Editing a nanobody against a Vibrio beta flower protein

The target is a 4-fold beta flower domain-containing protein from Vibrio. Its sequence, which may cover just one domain, is: MKSVWTWSGKSLGYIDGEDLWTNKGKHIGKFYEGEIYCSKGTYIGEIMDGERLIYCQEKKHLKSAPFRPYKDQATIKACNDFAGYAMYTGYQGFPDVAQN

The binder is a nanobody that starts as: EVQLVESGGGLVQPGGSLRLSCAASGFTFKFFRMSWVRQAPGKGLEWIGRIIYDGKTKYNPSLESLVTISRDNSKNTLYLQMNSLRAEDTATYYCARVLYVSMGEPGISDLDVWGQGTTVTVSS

Predicted structure:
Amino acid sequence: MKSVWTWSGKSLGYIDGEDLWTNKGKHIGKFYEGEIYCSKGTYIGEIMDGERLIYCQEKKHLKSAPFRPYKDQATIKACNDFAGYAMYTGYQGFPDVAQN
Amino acid sequence: EVQLVESGGGLVQPGGSLRLSCAASGFTFKFFRMSWVRQAPGKGLEWIGRIIYDGKTKYNPSLESLVTISRDNSKNTLYLQMNSLRAEDTATYYCARVLYVSMGEPGISDLDVWGQGTTVTVSS
């Protein structure tokens, strides 16, 4: 499992195979070729700089096939937070709805 | 006004090679996957392959040995290189922008914007 943080540096969860999980054990997304999609098949963001989640505004219309989320897993201990990164033009933070 | 304009089609002899170009405008080309599709006279659409923004490709297995897809993000241009052309490669060739990202087999239903096409004729 590989830990991931938001662009602002907050511990979010982990990657297990092609799946994105929160620290609360919720399956919130699937990776396809570096981009993350929620269960409804909507683009919700991507990894930049190896371990940080970010959202590209121009990709908001990208779609995937919908999927059924896996069952909730056990809550895990959050990693230590990092300092935030400066935001790029055309990008924004990983969506709050995807962090639920 | 998203636009895709293919060029480079024409008459070519069997065994020859041809490079098609697709000029993109009206969107940020480097953020999109792009695809090539062809349609032989009297036949259905045949998906050729797709390329993601970093140059990684996936091809129709039946065409993989004949074609190479590339892109130049600084020029907003998509390319299709075709080699060892045969009469059955005679078709209209379309470039298209990928909207739907599939976890399964990529295909024609994934594409939202199409060019007008450029015609390639392979004849002796």

The site on the target combines strand residues between Lys30 and Tyr37 with nearby loops, which include Glu18, the stretch from Cys56 to Ala65, and Tyr91. Residues are numbered sequentially along each chain, not by an antibody scheme. All structures and outcomes here are predictions from modelled interfaces, not measurements. Each mutant is made from, and compared with, the best design so far, called the template.

The V101Y edit in CDR3 is predicted to be neutral for binding. Val101 rests against the target's Tyr37 and forms a backbone hydrogen bond with its Lys63. Tyrosine keeps that bond, trades Tyr37 for the target's Tyr32, Glu33 and Ser64, and adds hydrogen bonds to Glu33 and the Ala65 backbone. The new contacts bring no net gain, and valine stays.

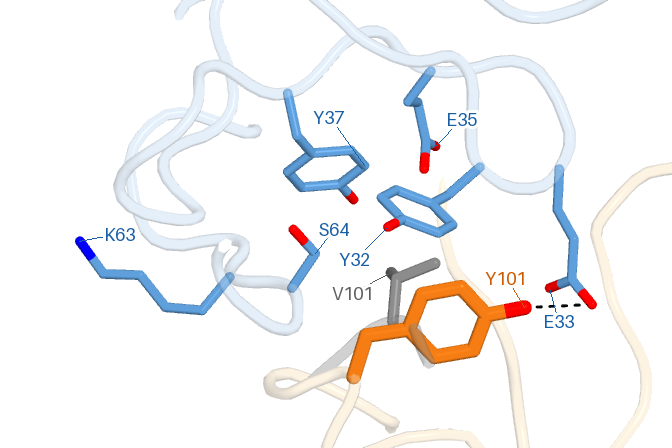
V101Y beside target Tyr32, Glu33, Tyr37 and Lys63, with the old side chain gray, the new one orange and target residues blue. Here and below, any dashes link polar atoms that lie close in one sampled model; only those that persist from model to model count as bonds in the text.

With F27E in CDR1, the binder is expected to hold the target less avidly. Phe27 only grazes the target's Glu58, yet the mutant cannot be placed reliably on the target. A new negative charge may repel Glu58, or the ring may be needed to support the loop.

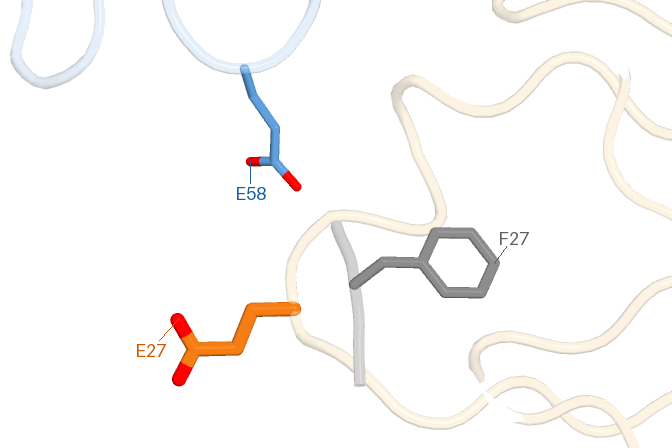
F27E, laid onto the template's pose, near target Glu58.

Put simply, V101I leaves the modelled binder sticking about as well as before. Isoleucine preserves the contacts with the target's Tyr37 and Lys63 and also reaches its Tyr32, while the binder's Tyr53 gains a hydrogen bond to target Glu35. The extra carbon seems to be merely tolerated, and the template is unchanged.

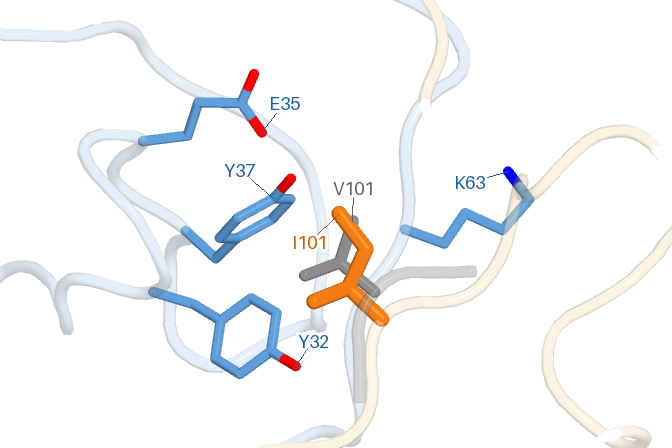
V101I with target Tyr32, Glu35, Tyr37 and Lys63.

The predicted effect of R33S in CDR1 is negative. Arg33 forms salt bridges with the target's Glu33 and Glu35. Serine is short and uncharged, so it can replace neither, which may explain why the mutant has no dependable bound arrangement.

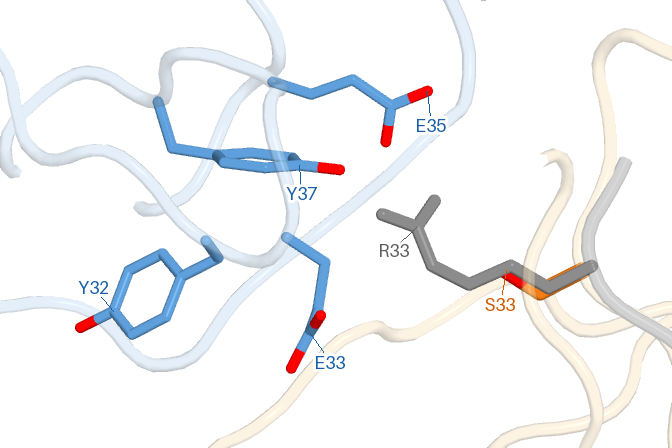
R33S with target Tyr32, Glu33, Glu35 and Tyr37.

The M103R mutant is predicted to bind far more tightly than the template. Met103, in CDR3, lies against the target's Tyr32. Arginine keeps that contact and adds a salt bridge to target Glu18, probably because it offers both a long stem for packing and a charged tip. The binder's Phe32 and Tyr100 also gain contacts with target Leu62 and Ala65, respectively. This mutant becomes the template.

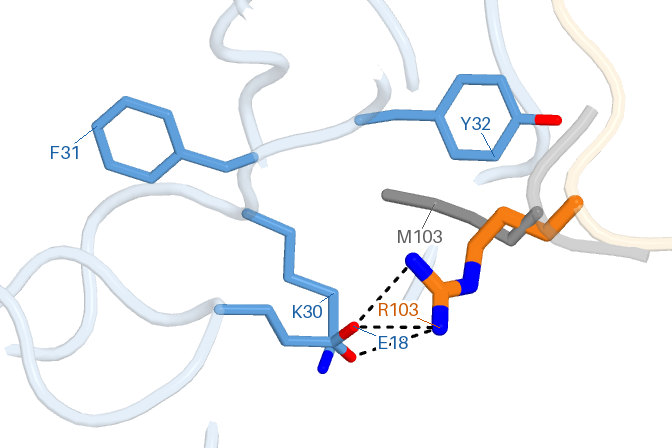
M103R with target Glu18, Lys30, Phe31 and Tyr32.

In the F32Y mutant, the computed interaction is weakened. The binder's Phe32, in CDR1, touches target Glu58 and Leu62, whereas tyrosine keeps only Leu62. Backbone hydrogen bonds from binder Thr28 to target Glu58 and from binder Ser102 to target Tyr32 disappear. Arg103 gains a hydrogen bond to that same target tyrosine but sits near the target's like-charged Lys30. The added hydroxyl appears to unsettle the fit, so phenylalanine stays.

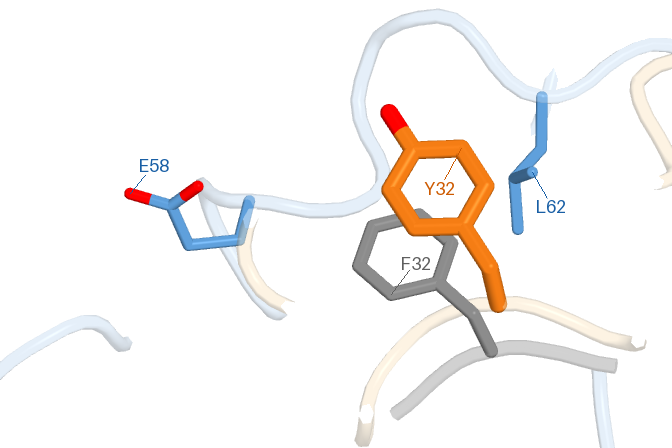
F32Y with target Glu58 and Leu62.

The Y53F edit in CDR2 is predicted to help binding. In the template, Tyr53 both leans on the target's Glu35 and hydrogen-bonds to it, and phenylalanine retains only the packing. The contacts alone do not explain the gain, although a hydrogen bond may fail to repay the cost of taking a hydroxyl out of water. The edit is carried forward with M103R.

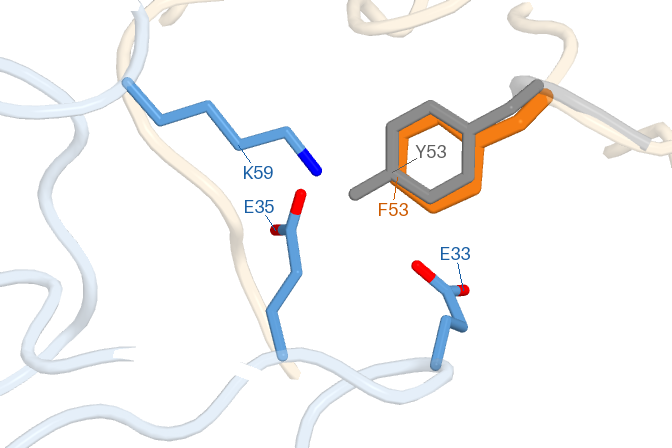
Y53F with target Glu33, Glu35 and Lys59.

With L99Y in CDR3, the binder is expected to bind far more avidly. Leu99 lies against the target's His61, while tyrosine lies against its Lys63, and both form a backbone hydrogen bond with that lysine. Nearby, the binder's Val101 gains a contact with target Ser64 and a backbone bond with Ala65, suggesting that the ring seats CDR3 better along this loop. Target Glu33 gains a contact with binder Phe53 but loses its salt bridge with binder Arg50, evidently an affordable loss. L99Y joins the template.

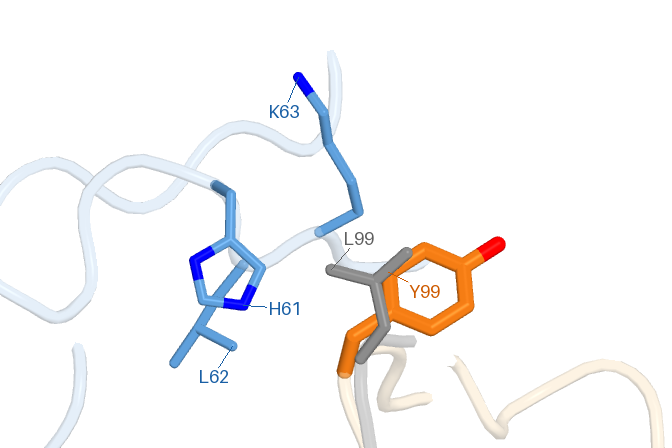
L99Y with target His61, Leu62 and Lys63.

In short, R33W makes the modelled binder stick much less tightly. Arg33 now hydrogen-bonds to the backbone of target Tyr32 as well as pairing with Glu33 and Glu35. With tryptophan, no convincing complex emerges. A bulky, neutral ring seems to be no substitute for a positive charge beside these acids.

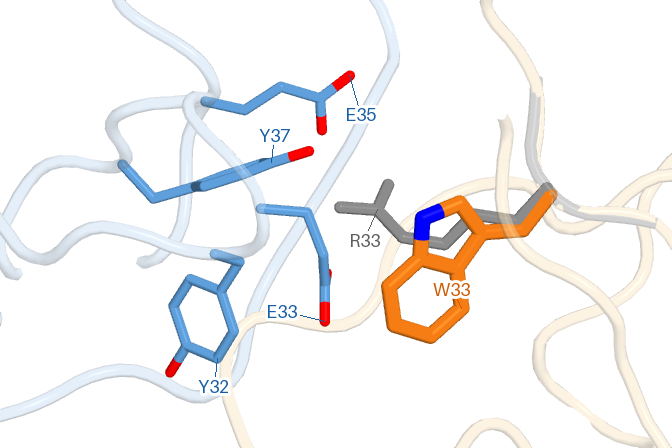
R33W, laid onto the template's pose, with target Tyr32, Glu33, Glu35 and Tyr37.

The computed effect of R103I on binding is negative. Isoleucine still touches the target's Tyr32, but it gives up the salt bridge to Glu18 and a hydrogen bond to the backbone of target Phe31. The binder's Val101 also loses hold of target Ser64 and Ala65. Arginine's polar contacts appear to outweigh any repulsion from target Lys30, and it is retained.

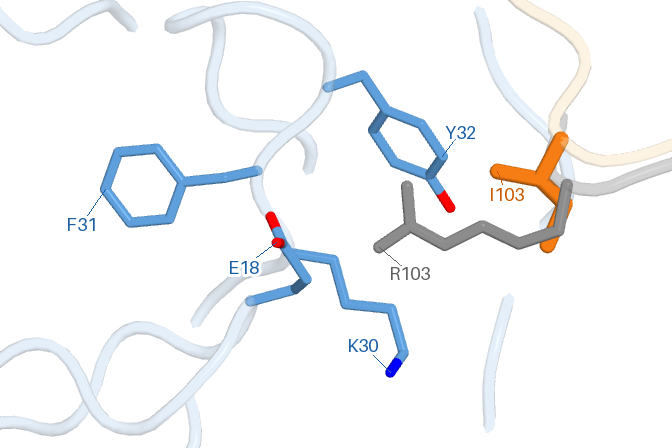
R103I with target Glu18, Lys30, Phe31 and Tyr32.

The V101F mutant is predicted to bind far less tightly than the template. Valine fits against the target's Tyr32, Tyr37 and Ser64, whereas phenylalanine keeps the backbone bonds but packs only against Tyr32. Binder Phe53 leaves target Glu33 and binder Arg103 loses its bond to target Phe31, and the return of the binder's Arg50 salt bridge does not compensate. Since the similarly large tyrosine is neutral in the starting design, the difficulty may be fitting a ring into this particular template.

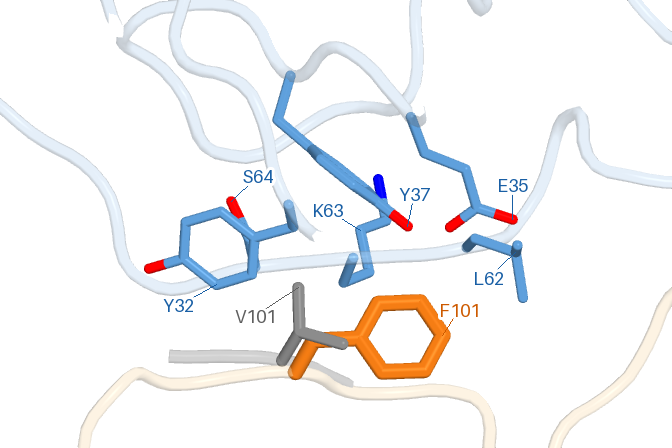
V101F with target Tyr32, Tyr37, Lys63 and Ser64.

In the T28L mutant, the modelled interaction is greatly weakened. Thr28, in CDR1, hydrogen-bonds to the target's Glu58 through both its backbone and its side chain. Leucine has no hydroxyl and merely rests against the glutamate, while the binder's Phe31 loses contact with target Cys56 and Glu58. Threonine probably anchors this part of the loop.

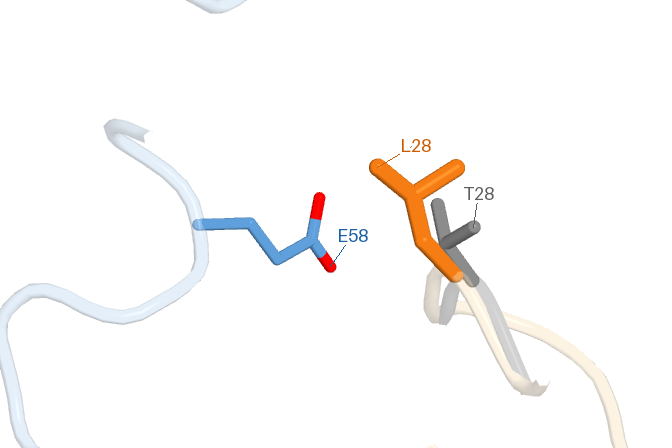
T28L with target Glu58.

The I52K edit in CDR2 is predicted to hurt binding severely. Ile52 touches the target's Glu33, and lysine keeps that contact and even adds a salt bridge. However, binder Arg33 loses its bond to the backbone of target Tyr32, and binder Phe53 and Val101 part from target Glu33 and Ser64, respectively. Another positive charge on a glutamate already paired with Arg33 may disturb more than it contributes.

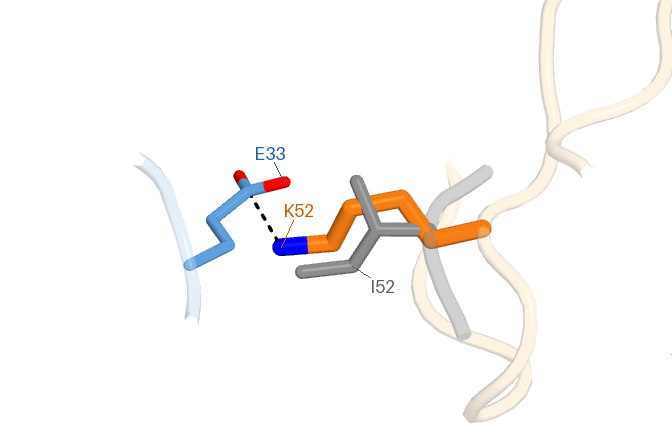
I52K with target Glu33.

With R33M, the binder is expected to bind far less avidly. Methionine is long and flexible like arginine but cannot form salt bridges with the target's Glu33 and Glu35, and the mutant's placement is again uncertain. Small, aromatic and flexible neutral replacements all fare worse, which points to arginine's charged head as the important feature.

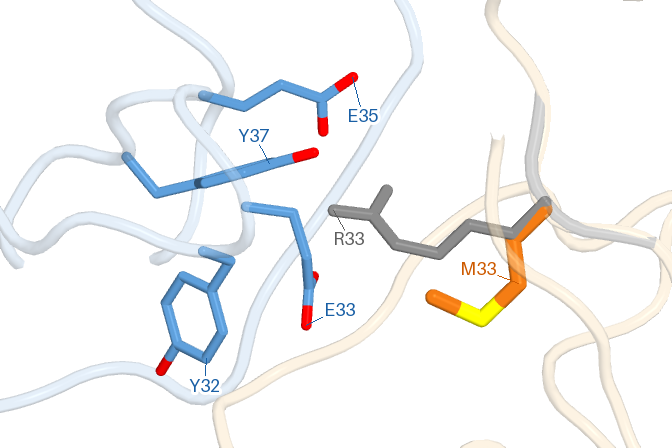
R33M, laid onto the template's pose, with target Tyr32, Glu33, Glu35 and Tyr37.

Put simply, Y99F leaves the predicted grip about the same. Phenylalanine reproduces both the packing and the backbone bond with the target's Lys63. The benefit of L99Y therefore seems to come from the ring rather than the hydroxyl. The template keeps Tyr99.

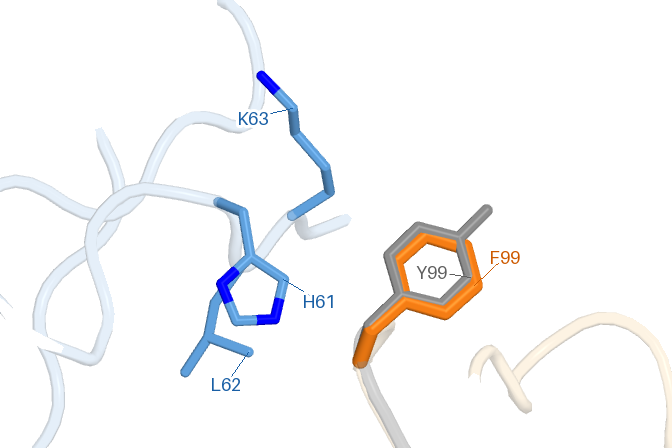
Y99F with target His61, Leu62 and Lys63.

The predicted effect of Y100V in CDR3 is neutral. Tyr100 lies along the target's Lys63, Ser64 and Ala65 and hydrogen-bonds to the Ala65 backbone, while valine touches only Lys63. Binder Phe53 also loses its contact with target Glu33, and binder Val101 its bond to Ala65. The contacts do not explain why these losses cost so little. Tyr100 stays.

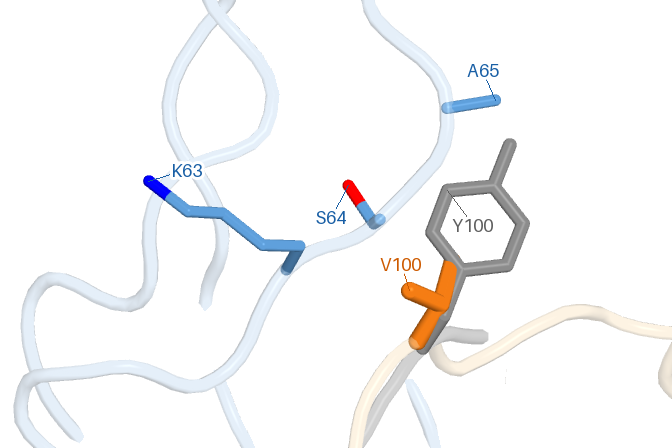
Y100V with target Lys63, Ser64 and Ala65.

The F31S mutant is computed to bind about as tightly as the template. The binder's Phe31, in CDR1, meets the target's Cys56, Glu58, Lys59 and Tyr91, whereas serine only brushes Glu35 and Lys59. A side chain can apparently touch a broad patch while contributing little. The edit is not adopted.

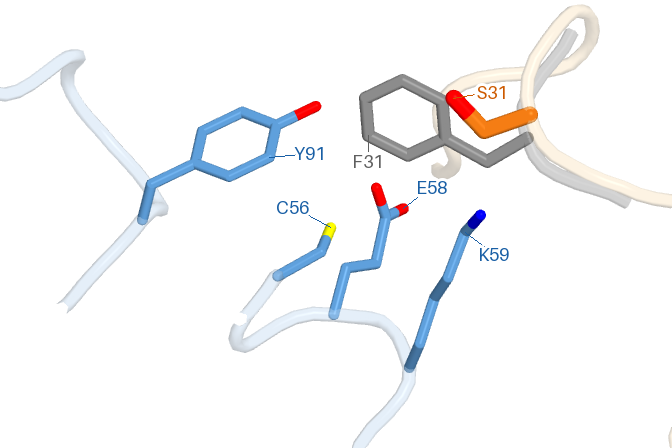
F31S with target Cys56, Glu58, Lys59 and Tyr91.

The best design overall carries Y53F, L99Y and M103R. It is predicted to bind far better than the starting nanobody, and its interface is modelled with confidence. Its sequence is: EVQLVESGGGLVQPGGSLRLSCAASGFTFKFFRMSWVRQAPGKGLEWIGRIIFDGKTKYNPSLESLVTISRDNSKNTLYLQMNSLRAEDTATYYCARVYYVSRGEPGISDLDVWGQGTTVTVSS

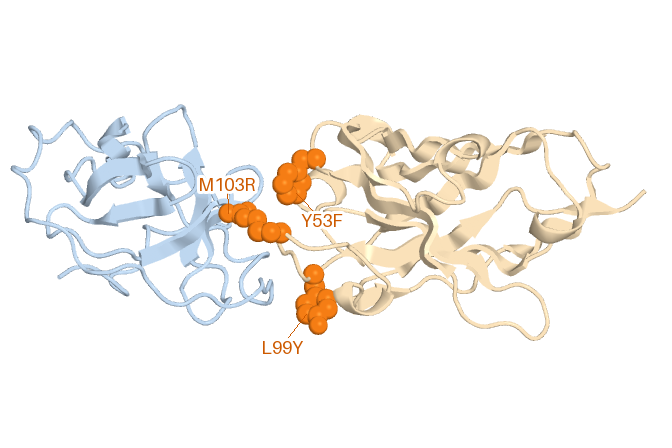
The final complex, with the target pale blue, the binder pale orange and the side chains changed by Y53F, L99Y and M103R as orange spheres.

For this target, the predictions favor a binder that meets the glutamates with well-placed partners: arginine at 33 for target Glu33 and Glu35, arginine at 103 for target Glu18, and a hydrogen-bonding threonine at 28 for target Glu58. They also favor a CDR3 whose backbone pairs with target Lys63 and Ala65, with an aromatic ring at 99 and a compact, branched side chain at 101. Phenylalanine is preferred to tyrosine at binder positions 32 and 53, while positions 31 and 100 each tolerate a smaller residue.

The predictions argue against neutral replacements for either arginine, glutamate at 27, leucine at 28, lysine at 52 and, in the final design, phenylalanine at 101. Even at a site rich in glutamates, an added salt bridge appears to pay only when the surrounding contacts survive.